# Mutational analysis of a minibinder directed at MraZ

The target is the transcriptional regulator MraZ from Chloroflexota.

Target sequence: MYFFGTFEHSIDERGRLAIPARYRTAFVDGGVIRPGPEGGLELYTNAGFDSQFSTRLTEATGNDSPEARRLRRGFMSVAYPVELDKQGRILIDRPLRESAMLTGKILIIGCGDYLELWHPDRWAEELARIADLQVQTGQE

Starting minibinder: SKAMSAEERAELKELLEELEKAIKARIKAAKSEKAREQFEDFKEDFKENPPKNPLEARFYYKIYLEAVKVYSQ

All structures and binding effects described here are model predictions, and experiments might show otherwise.

## 1. Binder positions 66 and 67

The first round changes glutamate 66 to histidine and alanine 67 to serine, probably giving a much worse binder. Both original residues lie in helix 3 and only graze target Thr25, yet the variant cannot be placed reliably. Such marginal contacts do not explain the loss, and the starting design remains the template.

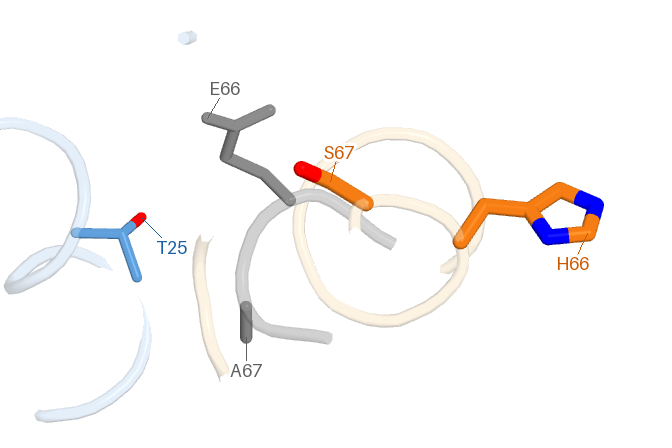
Glutamate 66 to histidine and alanine 67 to serine, overlaid on the template's pose near target Thr25, with old side chains gray, new ones orange and target residues blue. In every panel, a dashed line is a polar contact in that particular model; only those that persist from model to model count as bonds in the text.

## 2. Binder positions 42, 60, 63 and 66

This round examines phenylalanine 42 to lysine, tyrosine 60 to methionine, isoleucine 63 to methionine and glutamate 66 to asparagine. The prediction is sharply reduced binding. In the template, Phe42 of helix 2 and Tyr60 and Ile63 of helix 3 all rest against target Arg22, with Ile63 also reaching Met1 and Tyr23. The variant has no dependable binding geometry. Removing aromatic rings and adding positive charge beside an arginine may be responsible, although no mutation is isolated.

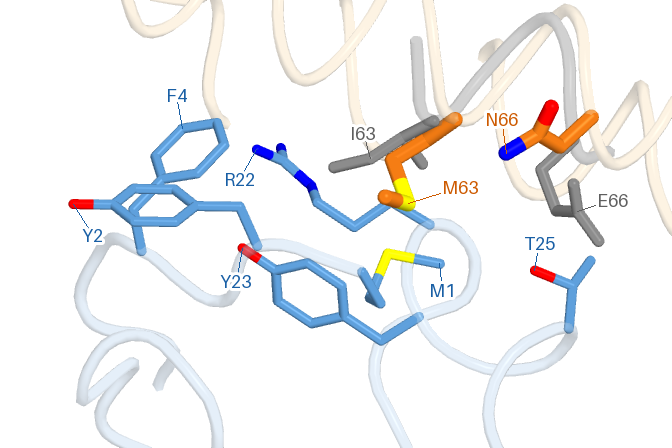
Isoleucine 63 to methionine and glutamate 66 to asparagine, overlaid on the template's pose, with target Met1, Arg22, Tyr23 and Thr25.

## 3. Binder position 71

Here the binder carries tyrosine 71 to phenylalanine and is predicted to underperform the template. Tyr71, late in helix 3, lies against target Thr25, whereas the variant's placement is uncertain. Only the hydroxyl is removed, which suggests that it matters, though the contacts do not reveal why.

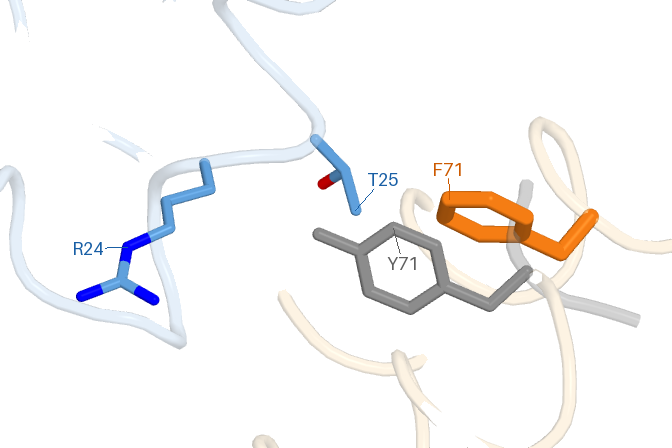
Tyrosine 71 to phenylalanine, with target Arg24 and Thr25.

## 4. Binder position 60

Once tyrosine 60 is mutated to phenylalanine, the modelled interaction is strengthened. Either ring sits against target Arg22, but binder Asp45 now gains a hydrogen bond to that arginine's backbone. Losing the hydroxyl may let the residues around Arg22 settle more favorably. This variant becomes the template.

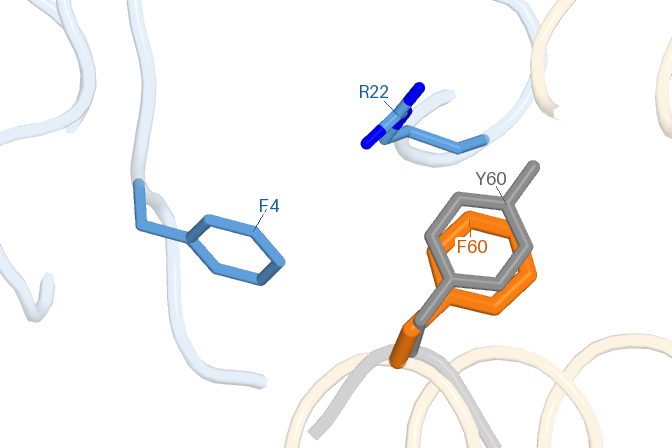
Tyrosine 60 to phenylalanine, with target Phe4 and Arg22.

## 5. Binder position 48

The glutamate 48 to glutamine variant is expected to bind about as well as the template. Neither side chain at this helix 2 position makes lasting contact with the target, so the charge appears dispensable. The mutation is not retained.

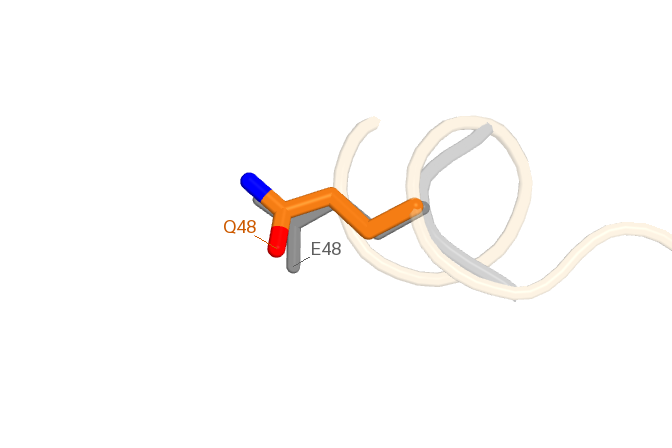
Glutamate 48 to glutamine, with no target residue near enough to draw.

## 6. Binder position 45

Taken on its own, aspartate 45 to valine appears to disfavor binding in the model. From helix 2, Asp45 touches target Ala21 and engages Arg22 through a salt bridge and hydrogen bonds involving both backbones. Valine merely leans on target Phe4 and Arg22, and the binder adopts a different pose. The carboxylate probably helps to fix the binder's orientation, so it stays.

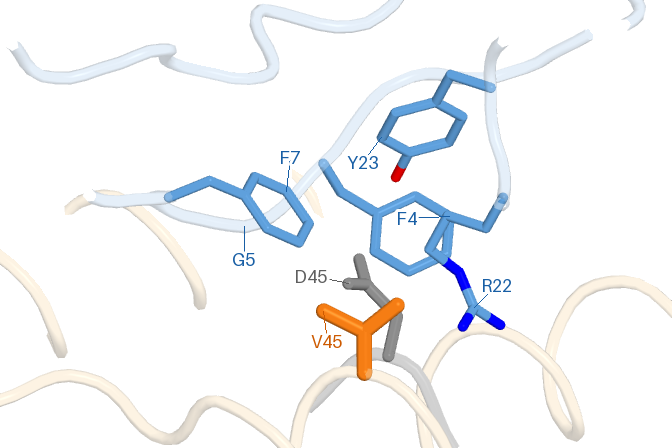
Aspartate 45 to valine, with the old binder overlaid on the new pose near target Phe4, Phe7, Arg22 and Tyr23.

## 7. Binder positions 42, 49, 60 and 67

Phenylalanine 42 to tyrosine, asparagine 49 to threonine, phenylalanine 60 to glutamate and alanine 67 to serine together probably make a far worse binder. In the template, both phenylalanines flank target Arg22, while Asn49, in a loop, touches target Phe7 and hydrogen-bonds through its backbone to Arg22. No credible complex emerges for the variant. Glutamate could in principle pair with the arginine, but any such benefit fails to rescue this combination.

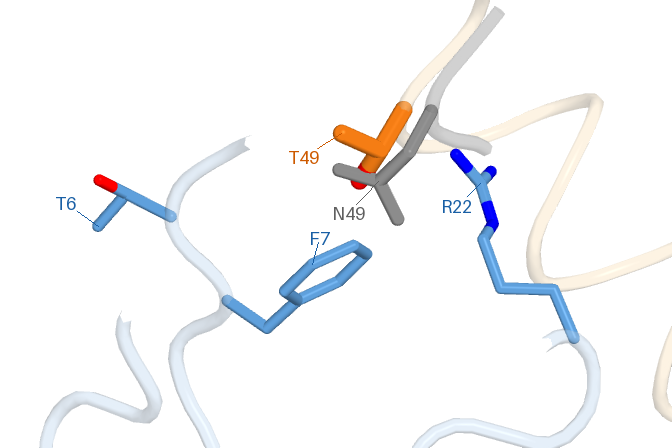
Asparagine 49 to threonine, with target Thr6, Phe7 and Arg22.

## 8. Binder positions 6, 14, 63 and 70

The next round combines alanine 6 to proline, glutamate 14 to alanine, isoleucine 63 to alanine and valine 70 to tyrosine. The prediction is enhanced binding. Positions 6 and 14, in helix 1, stay clear of the target. Ala63 keeps the contact with target Arg22 but gives up those with Met1, Phe4 and Tyr23, and Tyr70 reaches target Val28, whereas valine met Thr25.

Elsewhere, binder Gln38 gains a hydrogen bond to target Arg24, Asp41 settles against the same arginine, and Phe42 meets target Ala21, while Tyr71 loosens from Thr25. The smaller residue at 63 and larger one at 70 may reseat the helices, but the credit cannot be divided. All four mutations enter the template.

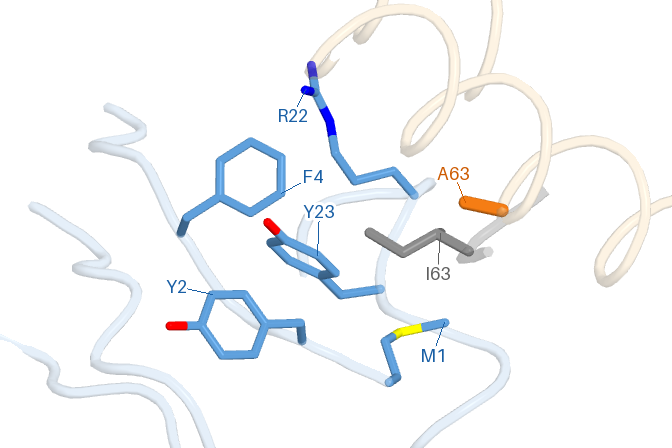
Isoleucine 63 to alanine, with target Met1, Phe4, Arg22 and Tyr23.

## 9. Binder positions 63 and 70

With alanine 63 to phenylalanine and tyrosine 70 to glutamate, the binder is predicted to fall far short of the template. Ala63 sits against target Arg22 and Tyr70 against Val28, but the variant finds no convincing position. A ring at 63 may crowd the arginine, and a carboxylate is a poor partner for valine; either could account for the result.

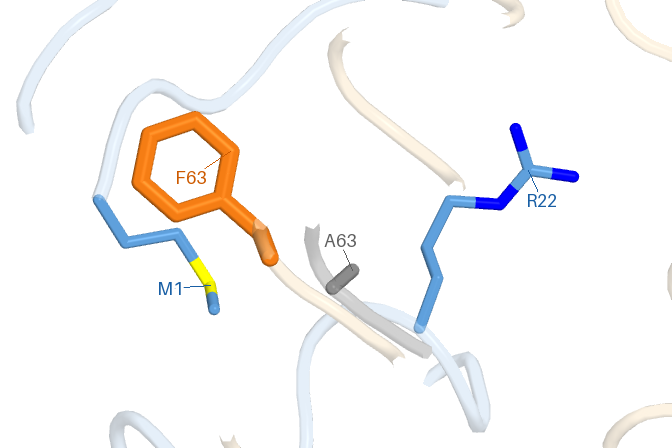
Alanine 63 to phenylalanine, overlaid on the template's pose, with target Met1 and Arg22.

## 10. Binder position 42

After phenylalanine 42 is mutated to leucine, the modelled interaction is essentially preserved. Leucine covers target Ala21 and Arg22 as the ring does, and binder Tyr71 regains its contact with Thr25. Hydrophobic bulk seems to suffice here without aromaticity. The template keeps Phe42.

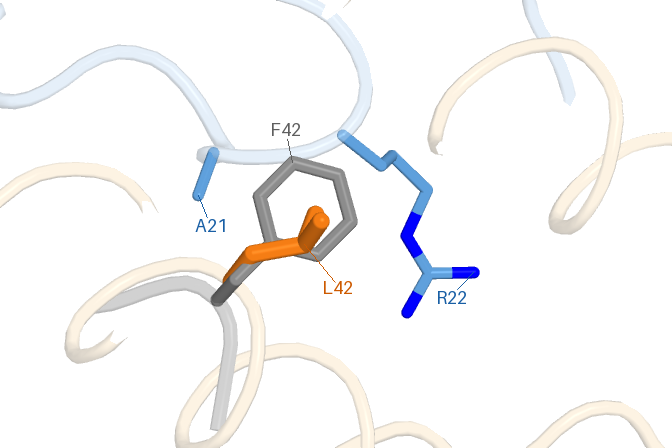
Phenylalanine 42 to leucine, with target Ala21 and Arg22.

## 11. Binder position 66

The glutamate 66 to glutamine variant should, by prediction, bind about as well as the template. Both side chains only brush target Thr25, suggesting that the negative charge contributes little. Glu66 is retained.

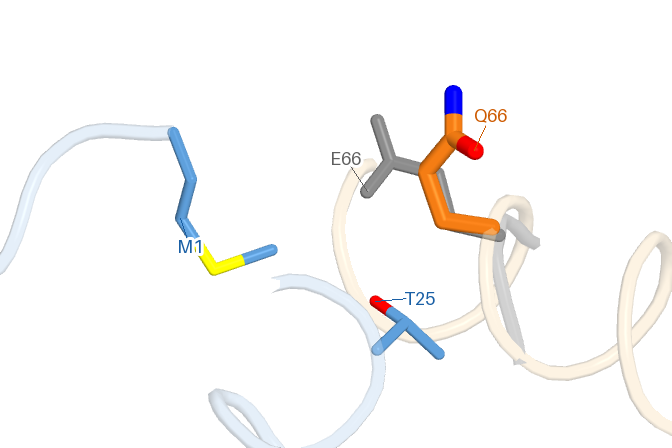
Glutamate 66 to glutamine, with target Met1 and Thr25.

## 12. Binder positions 45, 49, 59 and 63

Taken together, aspartate 45 to isoleucine, asparagine 49 to methionine, phenylalanine 59 to tyrosine and alanine 63 to valine appear to disfavor binding strongly in the model. The template's Asp45, Asn49 and Ala63 all engage target Arg22, and Phe59 meets target Phe4. The variant cannot be docked with any certainty. Loss of the salt bridge is a plausible contributor, given round 6, though the other mutations may add to it.

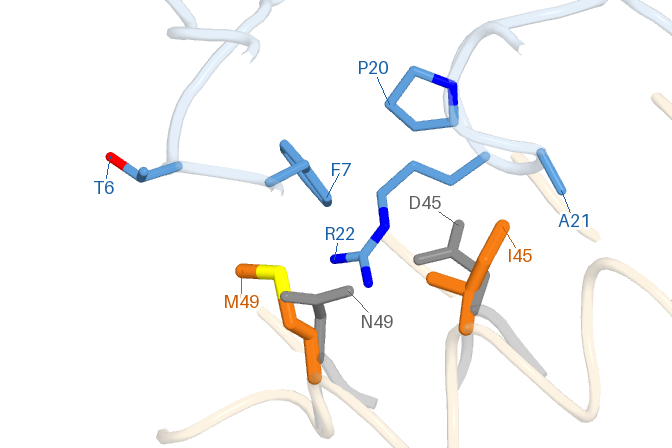
Aspartate 45 to isoleucine and asparagine 49 to methionine, overlaid on the template's pose, with target Phe7, Ala21 and Arg22.

## 13. Binder position 41

Aspartate 41 to serine probably yields a worse binder. Asp41, in helix 2, lies against target Arg24 and forms a salt bridge with it. Serine offers only a hydrogen bond, which apparently cannot replace the charge pairing and closer packing. The aspartate stays.

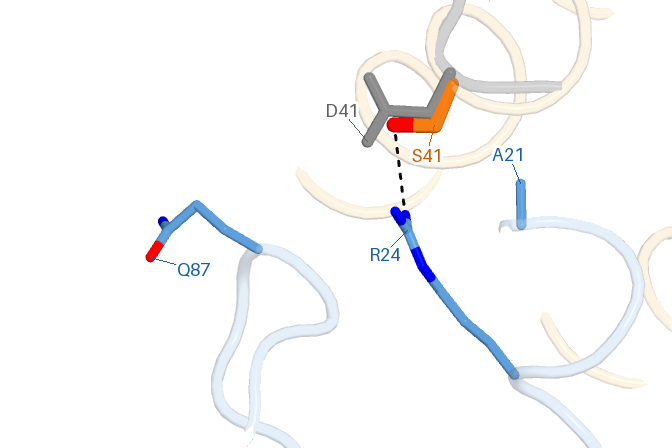
Aspartate 41 to serine, with target Ala21, Arg24 and Gln87.

## 14. Binder positions 56 and 71

This round considers glutamate 56 to alanine with tyrosine 71 to leucine. The prediction is greatly reduced binding. Glu56, early in helix 3, rests on target Phe4, while Tyr71 only skims target Arg24 and Thr25. The variant's arrangement on the target is unresolved. Alanine may be too short to reach Phe4, and round 3 also implicates Tyr71, but the effects cannot be separated.

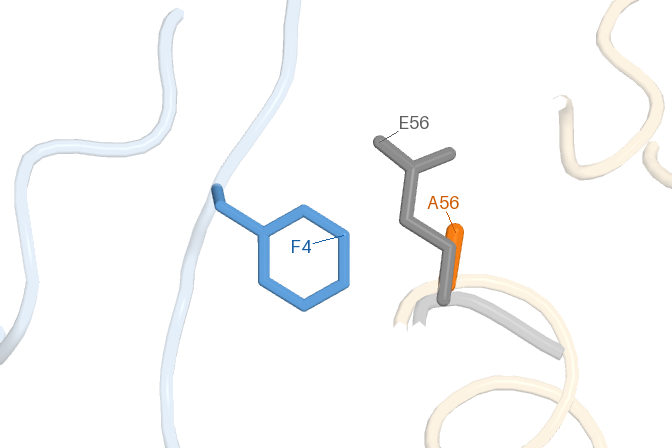
Glutamate 56 to alanine, overlaid on the template's pose, with target Phe4.

## 15. Binder position 70

Here the binder carries tyrosine 70 to asparagine and is predicted to underperform the template by a wide margin. The tyrosine covers target Val28, whereas the variant lacks a trustworthy pose. A short, polar amide probably cannot supply that nonpolar contact, a reading consistent with the glutamate in round 9. Tyr70 is kept.

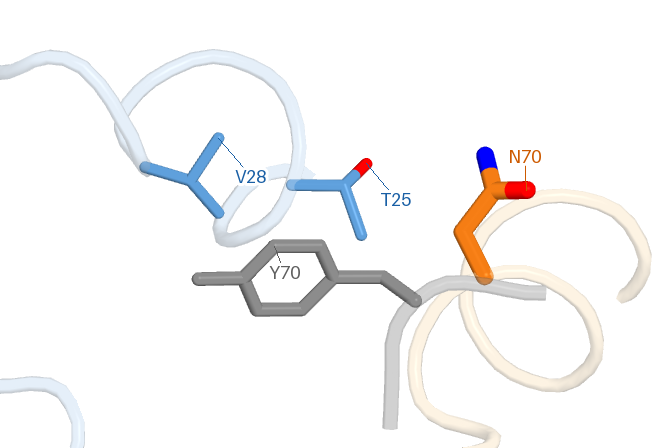
Tyrosine 70 to asparagine, with target Thr25 and Val28.

## 16. Binder position 59

Once phenylalanine 59 is mutated to tyrosine, the modelled interaction remains much as in the template. Either ring in helix 3 meets target Phe4, so the hydroxyl seems tolerated and is unlikely by itself to explain round 12. The mutation is not carried forward.

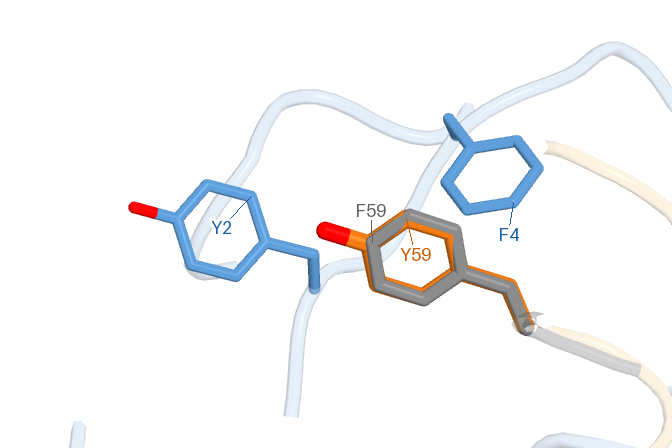
Phenylalanine 59 to tyrosine, with target Tyr2 and Phe4.

## 17. Binder positions 34 and 67

The variant with lysine 34 to tyrosine and alanine 67 to phenylalanine is expected to bind more tightly than the template. Lys34, in helix 2, has no persistent target contact, but Tyr34 lies against target Lys86 and hydrogen-bonds to its backbone. Phe67 reaches target Ala21, whereas alanine only grazed Thr25. Binder Gln38 loses its hydrogen bond to target Arg24. The added surface may outweigh that loss, though neither mutation is tested alone. Both are retained.

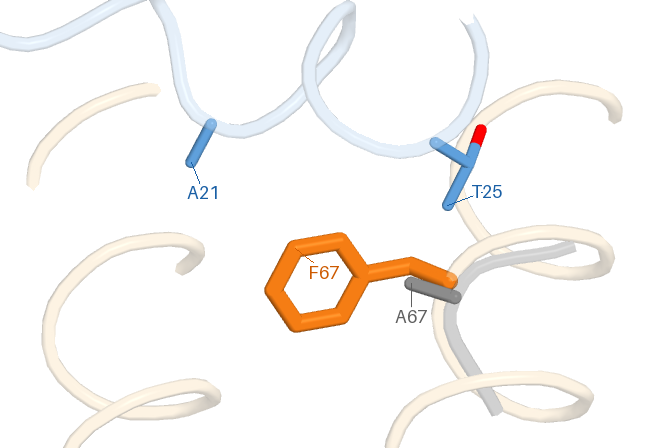
Alanine 67 to phenylalanine, with target Ala21 and Thr25.

## The final design and the preferences of MraZ

The best design combines the mutations of rounds 4, 8 and 17. It is predicted to bind far better than the starting design, with a confidently modelled interface.

Final minibinder: SKAMSPEERAELKALLEELEKAIKARIKAAKSEYAREQFEDFKEDFKENPPKNPLEARFFYKAYLEFVKYYSQ

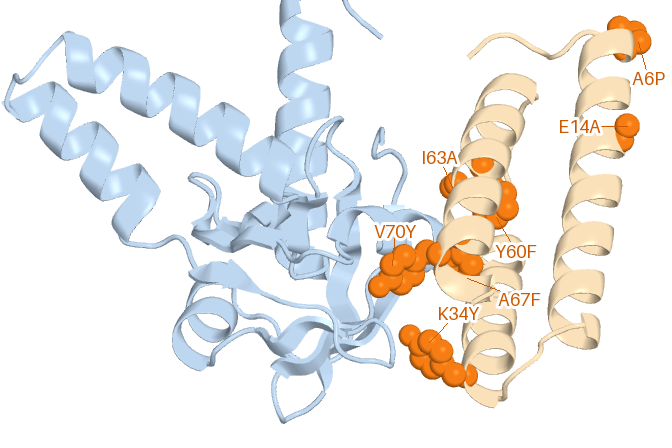
The final complex, with the target pale blue, the binder pale orange and side chains that differ from the start as orange spheres.

The predictions favor a binder organized around the target's Arg22 and Arg24, with aspartates at binder positions 45 and 41 as their respective partners. Around Arg22, they favor phenylalanine over tyrosine at 60 and accept phenylalanine or leucine at 42. The best design also keeps Asn49, which bonds to Arg22 through its backbone, and a small alanine at 63, although neither is tested alone.

At the margins, the predictions favor aromatic side chains: Tyr70 against target Val28, phenylalanine or tyrosine at 59 against target Phe4 and, as a pair, Phe67 against target Ala21 and Tyr34 against target Lys86, whose backbone also bonds to binder Gln38. Binder Glu56 adds contact with Phe4, while positions 48 and 66 accept either glutamate or glutamine.

The changes to avoid, on these predictions, are removing either aspartate's charge, placing a short polar residue at 70 and replacing Tyr71, whose slight final contact does not explain its apparent importance. Combinations that replace several of the binder's contacts with Arg22 at once are also disfavored.